Antibody Fv design against a Roseobacteraceae acylphosphatase

The target is an acylphosphatase from Roseobacteraceae: MKARVTGRVQGVAFRAWTRSRADRLGLSGWVCNEDNGSVSALFDGQKGAVLAMIDELWEGPGAASVLDVQTEMVPHDDALSGFYIRY

The starting Fv, with its heavy (HC) and light (LC) chains each numbered sequentially, is: VH: QVQLLQSGAELVRPGSSVKISCKASGYTFTRFYMHWVKQRPGQGLEWIGQISALNGDTHYNGNFRDKATLTADKSSSTAYMHLSSLTSEDSAVYFCARSRPGAGILNYWGQGTLVTVSA VL: DIQMTQSPASLSVSVGETVTITCRASENIDNRLIWYQQKQGKSPQLLVYAGSVLRDGVPSRFSGSGSGTQYSLKINSLQSEDFGSYYCQHGYNNLITFGAGTKLEIK

Here is the predicted structure of the unmutated complex.
Amino acid sequence: MKARVTGRVQGVAFRAWTRSRADRLGLSGWVCNEDNGSVSALFDGQKGAVLAMIDELWEGPGAASVLDVQTEMVPHDDALSGFYIRY
Amino acid sequence: QVQLLQSGAELVRPGSSVKISCKASGYTFTRFYMHWVKQRPGQGLEWIGQISALNGDTHYNGNFRDKATLTADKSSSTAYMHLSSLTSEDSAVYFCARSRPGAGILNYWGQGTLVTVSA
Amino acid sequence: DIQMTQSPASLSVSVGETVTITCRASENIDNRLIWYQQKQGKSPQLLVYAGSVLRDGVPSRFSGSGSGTQYSLKINSLQSEDFGSYYCQHGYNNLITFGAGTKLEIK
């Protein structure tokens, strides 16, 4: 599942926080800052873990102020391994 | 600090109705869903339904569609459940609990409201 | 509709013992499985979500496991405060089903 998070979400350790939570949930994928100030991510794994991750994005890390989380289902990608920050 | 504070115990007669409240504090009410759960004495948990605090959309367990009506008031950060046509089967503790829209994780619960239906 | 079969219905055990409670879904629920603890006279409290992830503050003697249709909650070295009822849950935000519960009593 792809997600785009808007609000005050860059410069607040959002990507590091996302990686930490995704690792606890056993998810593969990536998280990335976008030029327009949003954060984008891909989460791949068990549906219960993906849904829980999306719910956590609405909260974000303590310094973040999340306005919206937009999601899009995408096909499973067996080539994904681990969760990492993409630049 | 997240808190869900429910209205007090109700003693009501068969055939009447009751409306119980769940006042939310410590978070942005409109960003979460409110759920209601029934527990009869000595029995397990039974999901009644949920309401979006943002737009008022509801979903019900089919067993409760003709029994329960869920509403929410954004200005007071309060969710309500109206129970109609009460019988002894409706005597229970009723909990409110909140979730985000995804996984249905009920991470904070109210203290419960005892409803006793007695002749 | 997905049915949740939780077992055992009750256990009588002593402090220090290890307990396993199981929850079986009628179809693959893909780790959409949550565990709650309810102490006598109290509201339920979240223990485990996504099948195996502990809520912050839950003691490490609790662990969740499983996949597909079969899930378990394990309590190692049971403490006196662990007695009460335990419920599994599956679902989405708009459709929730609880297991029938497991009552954990002191022997």

All structures and binding outcomes here come from computation, and none has been measured.

According to the structural model, the first candidate, LC Y49I, greatly decreases binding to the target. In the starting design, the framework residue LC Tyr49 rests against target Ala52 and hydrogen-bonds to target Glu56. Isoleucine has neither the ring nor the hydroxyl, which may explain the loss, but this candidate cannot be placed reliably on the target.

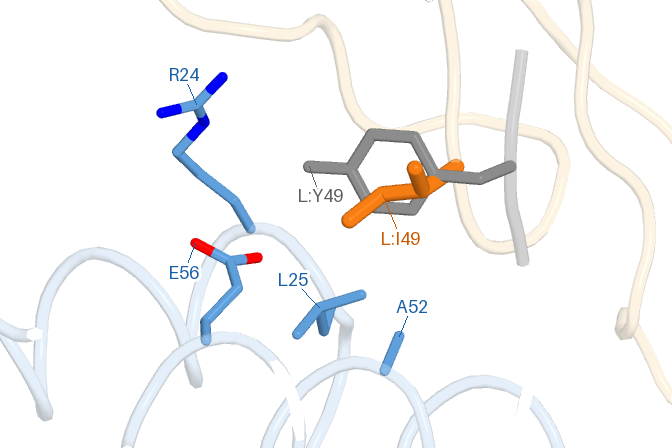
LC Y49I, with the old side chain gray, the new one orange, and target Arg24, Leu25, Ala52 and Glu56 blue. Here and below, any dashes link polar atoms that lie close in one sampled model; only those that persist from model to model count as bonds in the text.

For binding to the target, HC G102V is predicted to be beneficial. This CDR-H3 position keeps its backbone hydrogen bond to target Asp55, and valine adds a contact with target Leu51, probably covering exposed hydrophobic surface on that helix. HC Pro101 also meets target Trp58, and LC Ala50 meets target Ala49. This candidate becomes the parent, the design on which further changes are made.

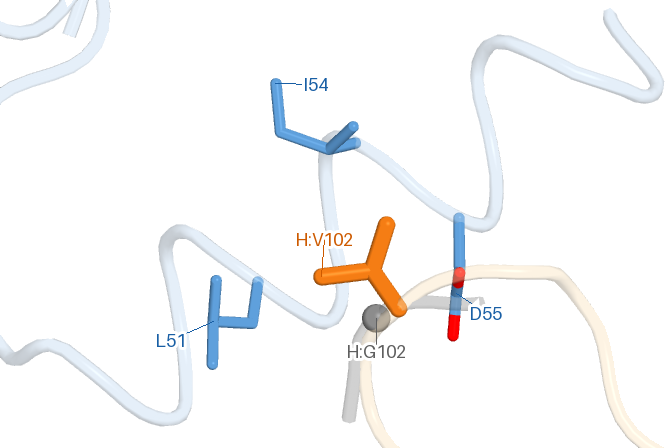
HC G102V beside target Leu51, Ile54 and Asp55.

In the LC N31Q + L54Y + D56E candidate, predicted recognition of the target is much poorer. LC Gln31 still hydrogen-bonds to target Gln46, as does the LC Tyr54 backbone to target Arg24. LC Glu56 keeps its charge but loses the salt bridge to that arginine, and CDR-L1 gives up contacts with target Gln46 and Lys47. No single change can be blamed.

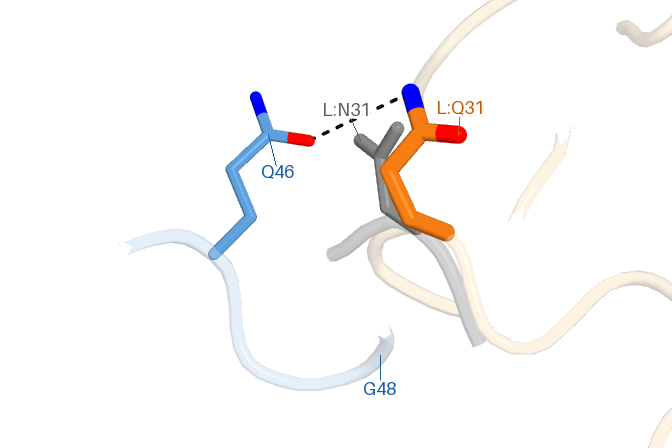
LC N31Q beside target Gln46 and Gly48.

According to the model, LC D30E leaves binding essentially unaffected. In CDR-L1, glutamate still lies against target Lys47 and keeps the backbone hydrogen bond to target Gly48. The contact with target Gln46 and the hydrogen bonds to target Lys47 disappear at little apparent cost. The parent is retained.

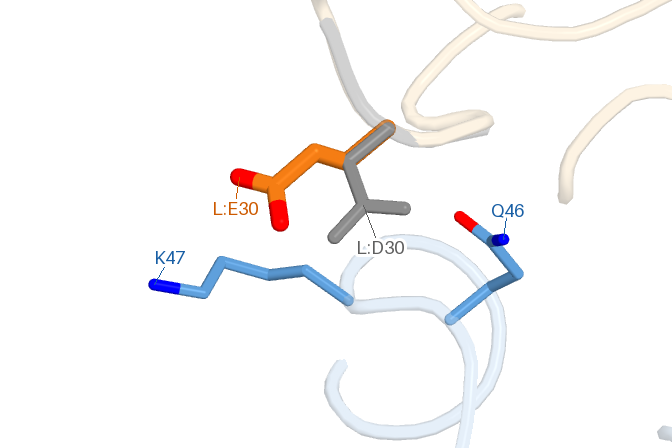
LC D30E near target Gln46 and Lys47.

For modelled binding, HC I105V is very harmful. HC Ile105 in CDR-H3 only grazes target Ala52, and the shorter valine makes no lasting contact. HC Ala103 also loses target Leu51, although contacts form elsewhere. The direct loss seems too small to explain the result; isoleucine may help hold the loop in shape.

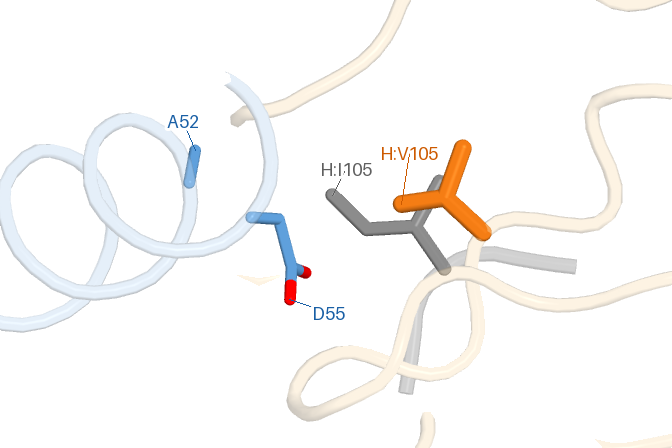
HC I105V near target Ala52 and Asp55.

In the LC D56T candidate, recognition is expected to remain intact. The CDR-L2 salt bridge to target Arg24 dwindles to a glancing contact, and LC Val53 leaves target Leu25. That bridge therefore seems dispensable, and its loss alone is unlikely to explain the earlier triple change. With no clear gain, the parent stays.

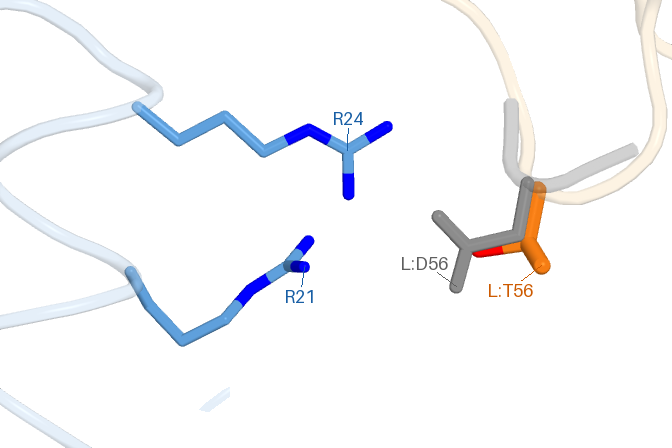
LC D56T beside target Arg21 and Arg24.

The model indicates that HC A103L + LC A50Y + LC D56T sharply decreases binding. HC Leu103 keeps its backbone bond to target Asp55 but trades target Leu51 for Ala52. LC Tyr50 spreads over target Leu25, Gly48, Ala49 and Ala52, and LC Thr56 hydrogen-bonds to target Arg21. Meanwhile, LC Asp30 loses its hydrogen bonds to target Lys47. Since the threonine is tolerated alone, crowding by the two larger residues is a plausible cause.

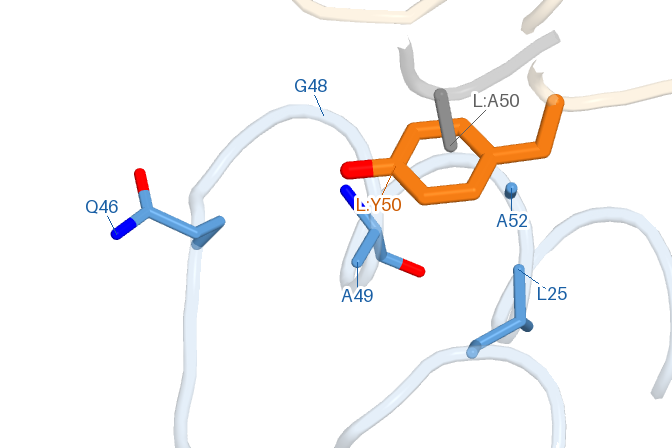
LC A50Y among target Leu25, Gln46, Gly48, Ala49 and Ala52.

For predicted binding, LC R32A is highly detrimental. The long CDR-L1 arginine lies along target Lys47, Gly48 and Leu51, whereas alanine only brushes the glycine. Arginine can supply packing surface as well as charge, and that seems to be its role here. New contacts elsewhere do not compensate.

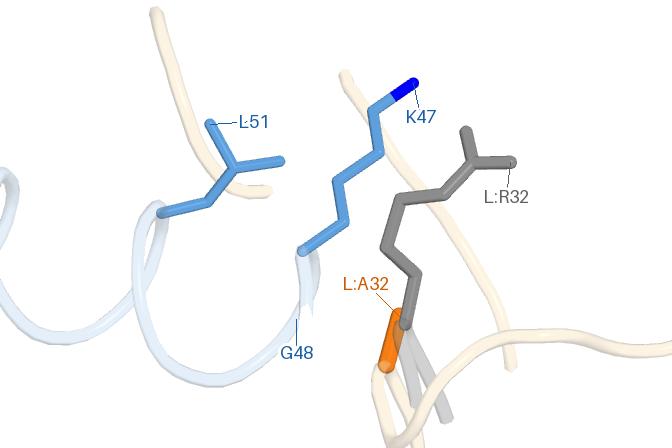
LC R32A beside target Lys47, Gly48 and Leu51.

With LC D30H, modelled recognition is poorer. Histidine keeps the same contacts with target Lys47 and Gly48 as the tolerated glutamate, but lacks its negative charge. LC Arg32 now has its positive charge close to target Lys47, suggesting that an acid at LC position 30 eases their repulsion.

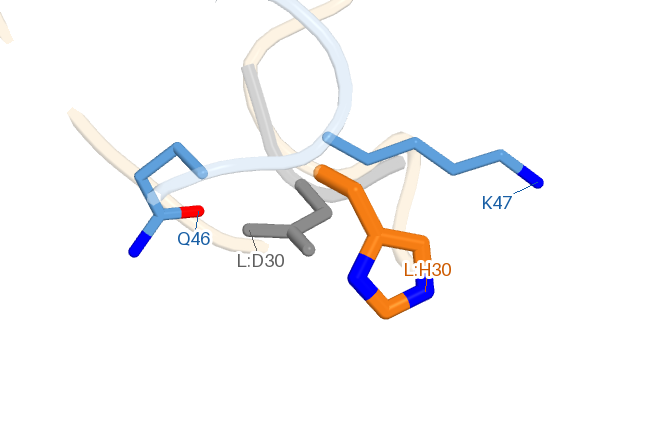
LC D30H near target Gln46 and Lys47.

According to the model, HC R100I + LC A50R + LC R55Y greatly weakens binding. In the parent, HC Arg100 contacts target Asp55 and forms a salt bridge with target Glu59, LC Ala50 touches target Ala49, and LC Arg55 has no stable partner on the target. The candidate has no dependable bound arrangement, so contacts cannot show which change is responsible.

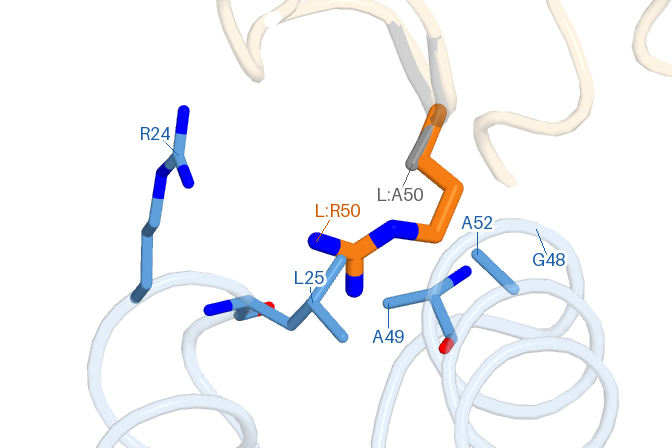
LC A50R overlaid on the parent's pose, with target Arg24, Leu25, Gly48, Ala49 and Ala52.

For computed binding, LC N31V + L54Q + D56Y is largely inconsequential. LC Val31 gives up the hydrogen bond to target Gln46 but rests against it and target Gly48. LC Gln54 preserves the bond to target Arg24, which uses the binder's backbone and should therefore suit many side chains. LC Tyr56 loses the salt bridge. These changes are not carried forward.

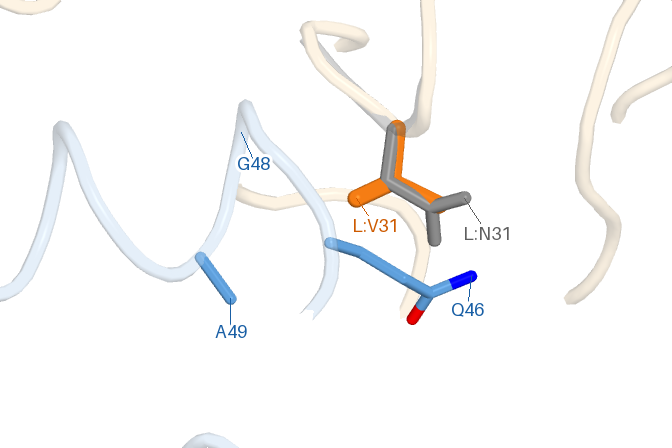
LC N31V beside target Gln46, Gly48 and Ala49.

In the HC A103I candidate, predicted recognition is far poorer. Isoleucine retains alanine's contact with target Leu51 and backbone bond to target Asp55, and adds target Ala52. However, LC Asp30 loses its hydrogen bonds to target Lys47, as it does in the candidate containing HC Leu103. Extra bulk against this helix may shift the whole Fv, so an added contact need not improve the fit.

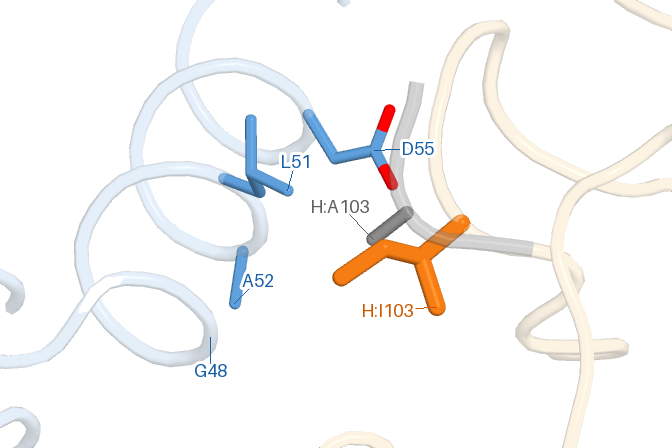
HC A103I among target Gly48, Leu51, Ala52 and Asp55.

In the structural model, LC N31F + L54I + Y92W decreases binding. LC Phe31 touches target Gln46 without the former hydrogen bond, LC Ile54 keeps the backbone bond to target Arg24, and LC Trp92 in CDR-L3 reaches target Lys47 as well as Leu51. That lysine loses its bonds to LC Asp30 and sits near the like charge of LC Arg32. This disturbance may contribute, but the three changes cannot be separated.

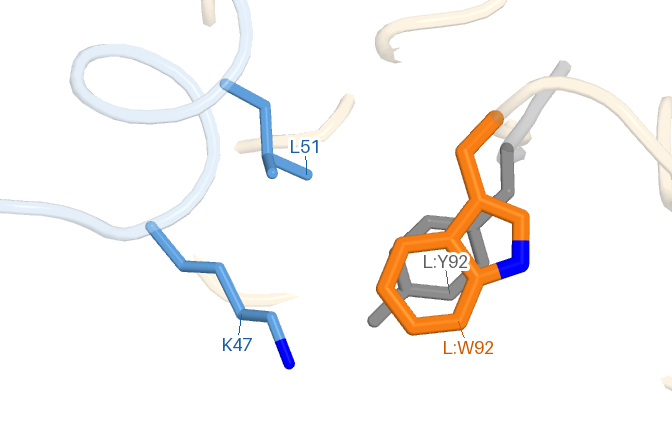
LC Y92W beside target Lys47 and Leu51.

For binding, HC R100G is predicted to be beneficial. Glycine gives up arginine's salt bridge to target Glu59 and scarcely reaches target Asp55. In exchange, HC Arg98 pairs with that glutamate, HC Phe32 settles against it, and HC Val102 gains target Ile54. Removing the long side chain plausibly lets its neighbours fit more closely. This candidate becomes the parent.

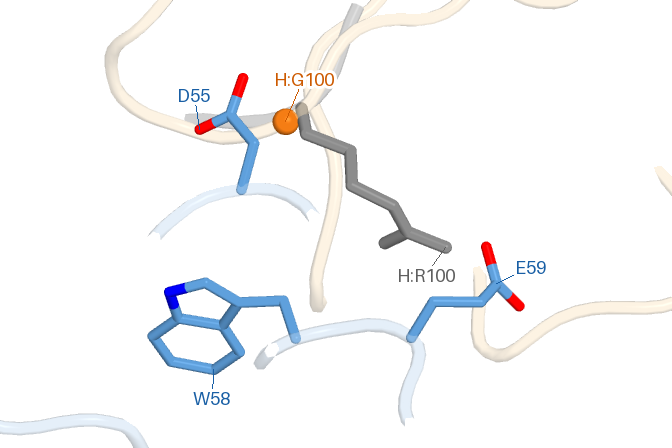
HC R100G near target Asp55, Trp58 and Glu59.

In the HC R31N candidate, modelled recognition is better. The parent's CDR-H1 arginine contacts target Trp58 and Leu67 and hydrogen-bonds to the leucine's backbone. Asparagine stays against the tryptophan but bonds to the backbone of target Val66. A shorter polar side chain may make such a bond with less loss of flexibility. The change is carried forward.

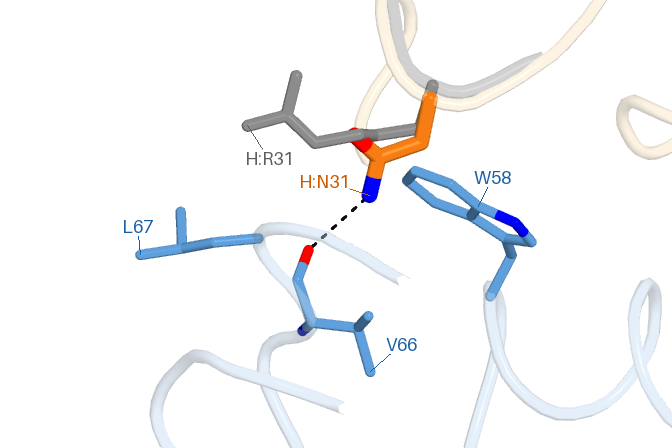
HC R31N beside target Trp58, Val66 and Leu67.

According to the model, HC V102Q + LC D30E + LC Y92S increases binding. HC Gln102 preserves valine's contacts with target Leu51, Ile54 and Asp55, presumably packing through its methylene groups. LC Glu30 likewise keeps target Lys47 and Gly48. LC Ser92 loses tyrosine's hydrogen bond to target Lys47 and its packing there and on target Leu51. These contacts do not explain the gain, and all three changes enter the parent together.

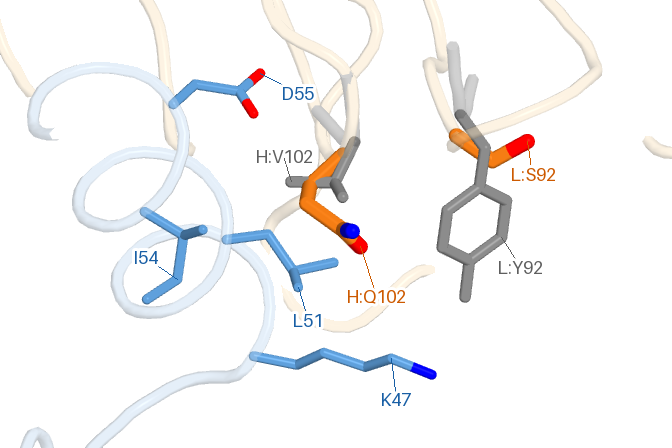
HC V102Q + LC Y92S with target Lys47, Leu51, Ile54 and Asp55.

For predicted binding, HC F32L is harmful. The CDR-H1 phenylalanine lies against target Trp58 and Glu59, whereas leucine only skims the tryptophan. Both side chains are hydrophobic, so the ring's broad, flat shape probably matters. The parent keeps phenylalanine.

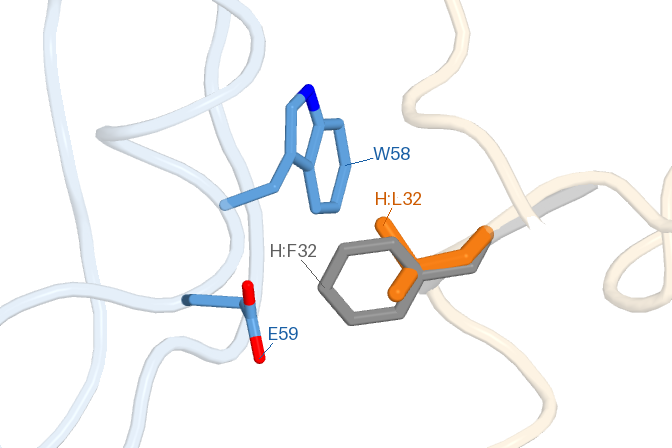
HC F32L beside target Trp58 and Glu59.

With LC A50F, recognition is expected to be poorer. The CDR-L2 alanine lightly touches target Leu25, Gly48, Ala49 and Ala52. Phenylalanine presses against the first three and target Gln46, but LC Glu30 loses its backbone bond to target Gly48, and both it and LC Arg32 lose their packing against target Lys47. The ring seems to gain its contacts by displacing CDR-L1, and the parent stands.

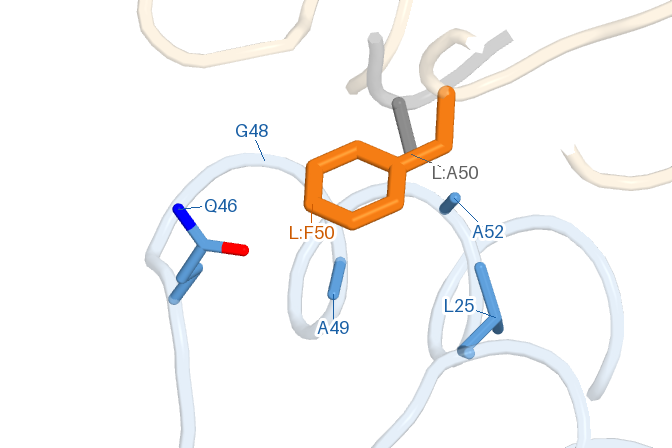
LC A50F among target Leu25, Gln46, Gly48, Ala49 and Ala52.

The best design overall carries HC R31N + R100G + G102Q and LC D30E + Y92S. It is predicted to bind far better than the start, with a confidently modelled interface. Its sequence is: VH: QVQLLQSGAELVRPGSSVKISCKASGYTFTNFYMHWVKQRPGQGLEWIGQISALNGDTHYNGNFRDKATLTADKSSSTAYMHLSSLTSEDSAVYFCARSGPQAGILNYWGQGTLVTVSA VL: DIQMTQSPASLSVSVGETVTITCRASENIENRLIWYQQKQGKSPQLLVYAGSVLRDGVPSRFSGSGSGTQYSLKINSLQSEDFGSYYCQHGSNNLITFGAGTKLEIK

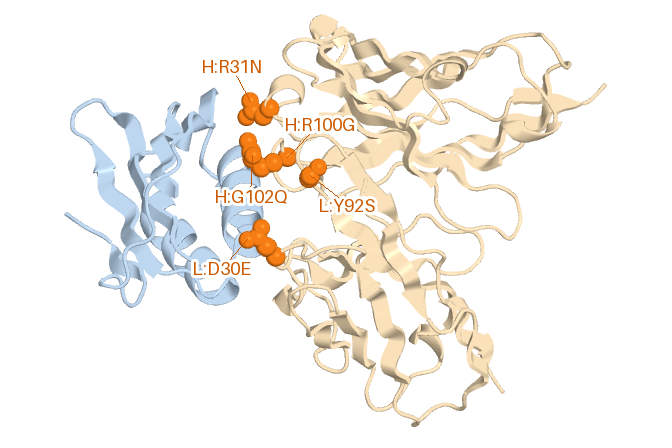
The final complex, with the target pale blue, the binder pale orange and side chains that differ from the start as orange spheres.

The predictions favor a binder that fits closely along the target helix from Lys47 to Glu59. At the centre, the backbones of HC positions 102 and 103 hydrogen-bond to target Asp55. The former suits valine or glutamine, which reach target Leu51 and Ile54, while the latter does best as alanine. Nearby, HC Gly100 and HC Ile105 are preferred. Around target Trp58 and Glu59, the favored arrangement combines short, polar HC Asn31, aromatic HC Phe32, packing by HC Pro101 and a salt bridge from HC Arg98.

On the light chain, the models favor LC Tyr49 against target Ala52 and Glu56, and an acid at LC position 30 alongside the long LC Arg32 at target Lys47. The side chains at LC positions 31, 54 and 56 can vary, though not in every combination, and the best design needs no ring at LC position 92. The predictions argue against adding bulk at HC position 103 or LC position 50, even when it creates contacts, and against trimming HC Phe32, HC Ile105, LC Arg32 or LC Tyr49.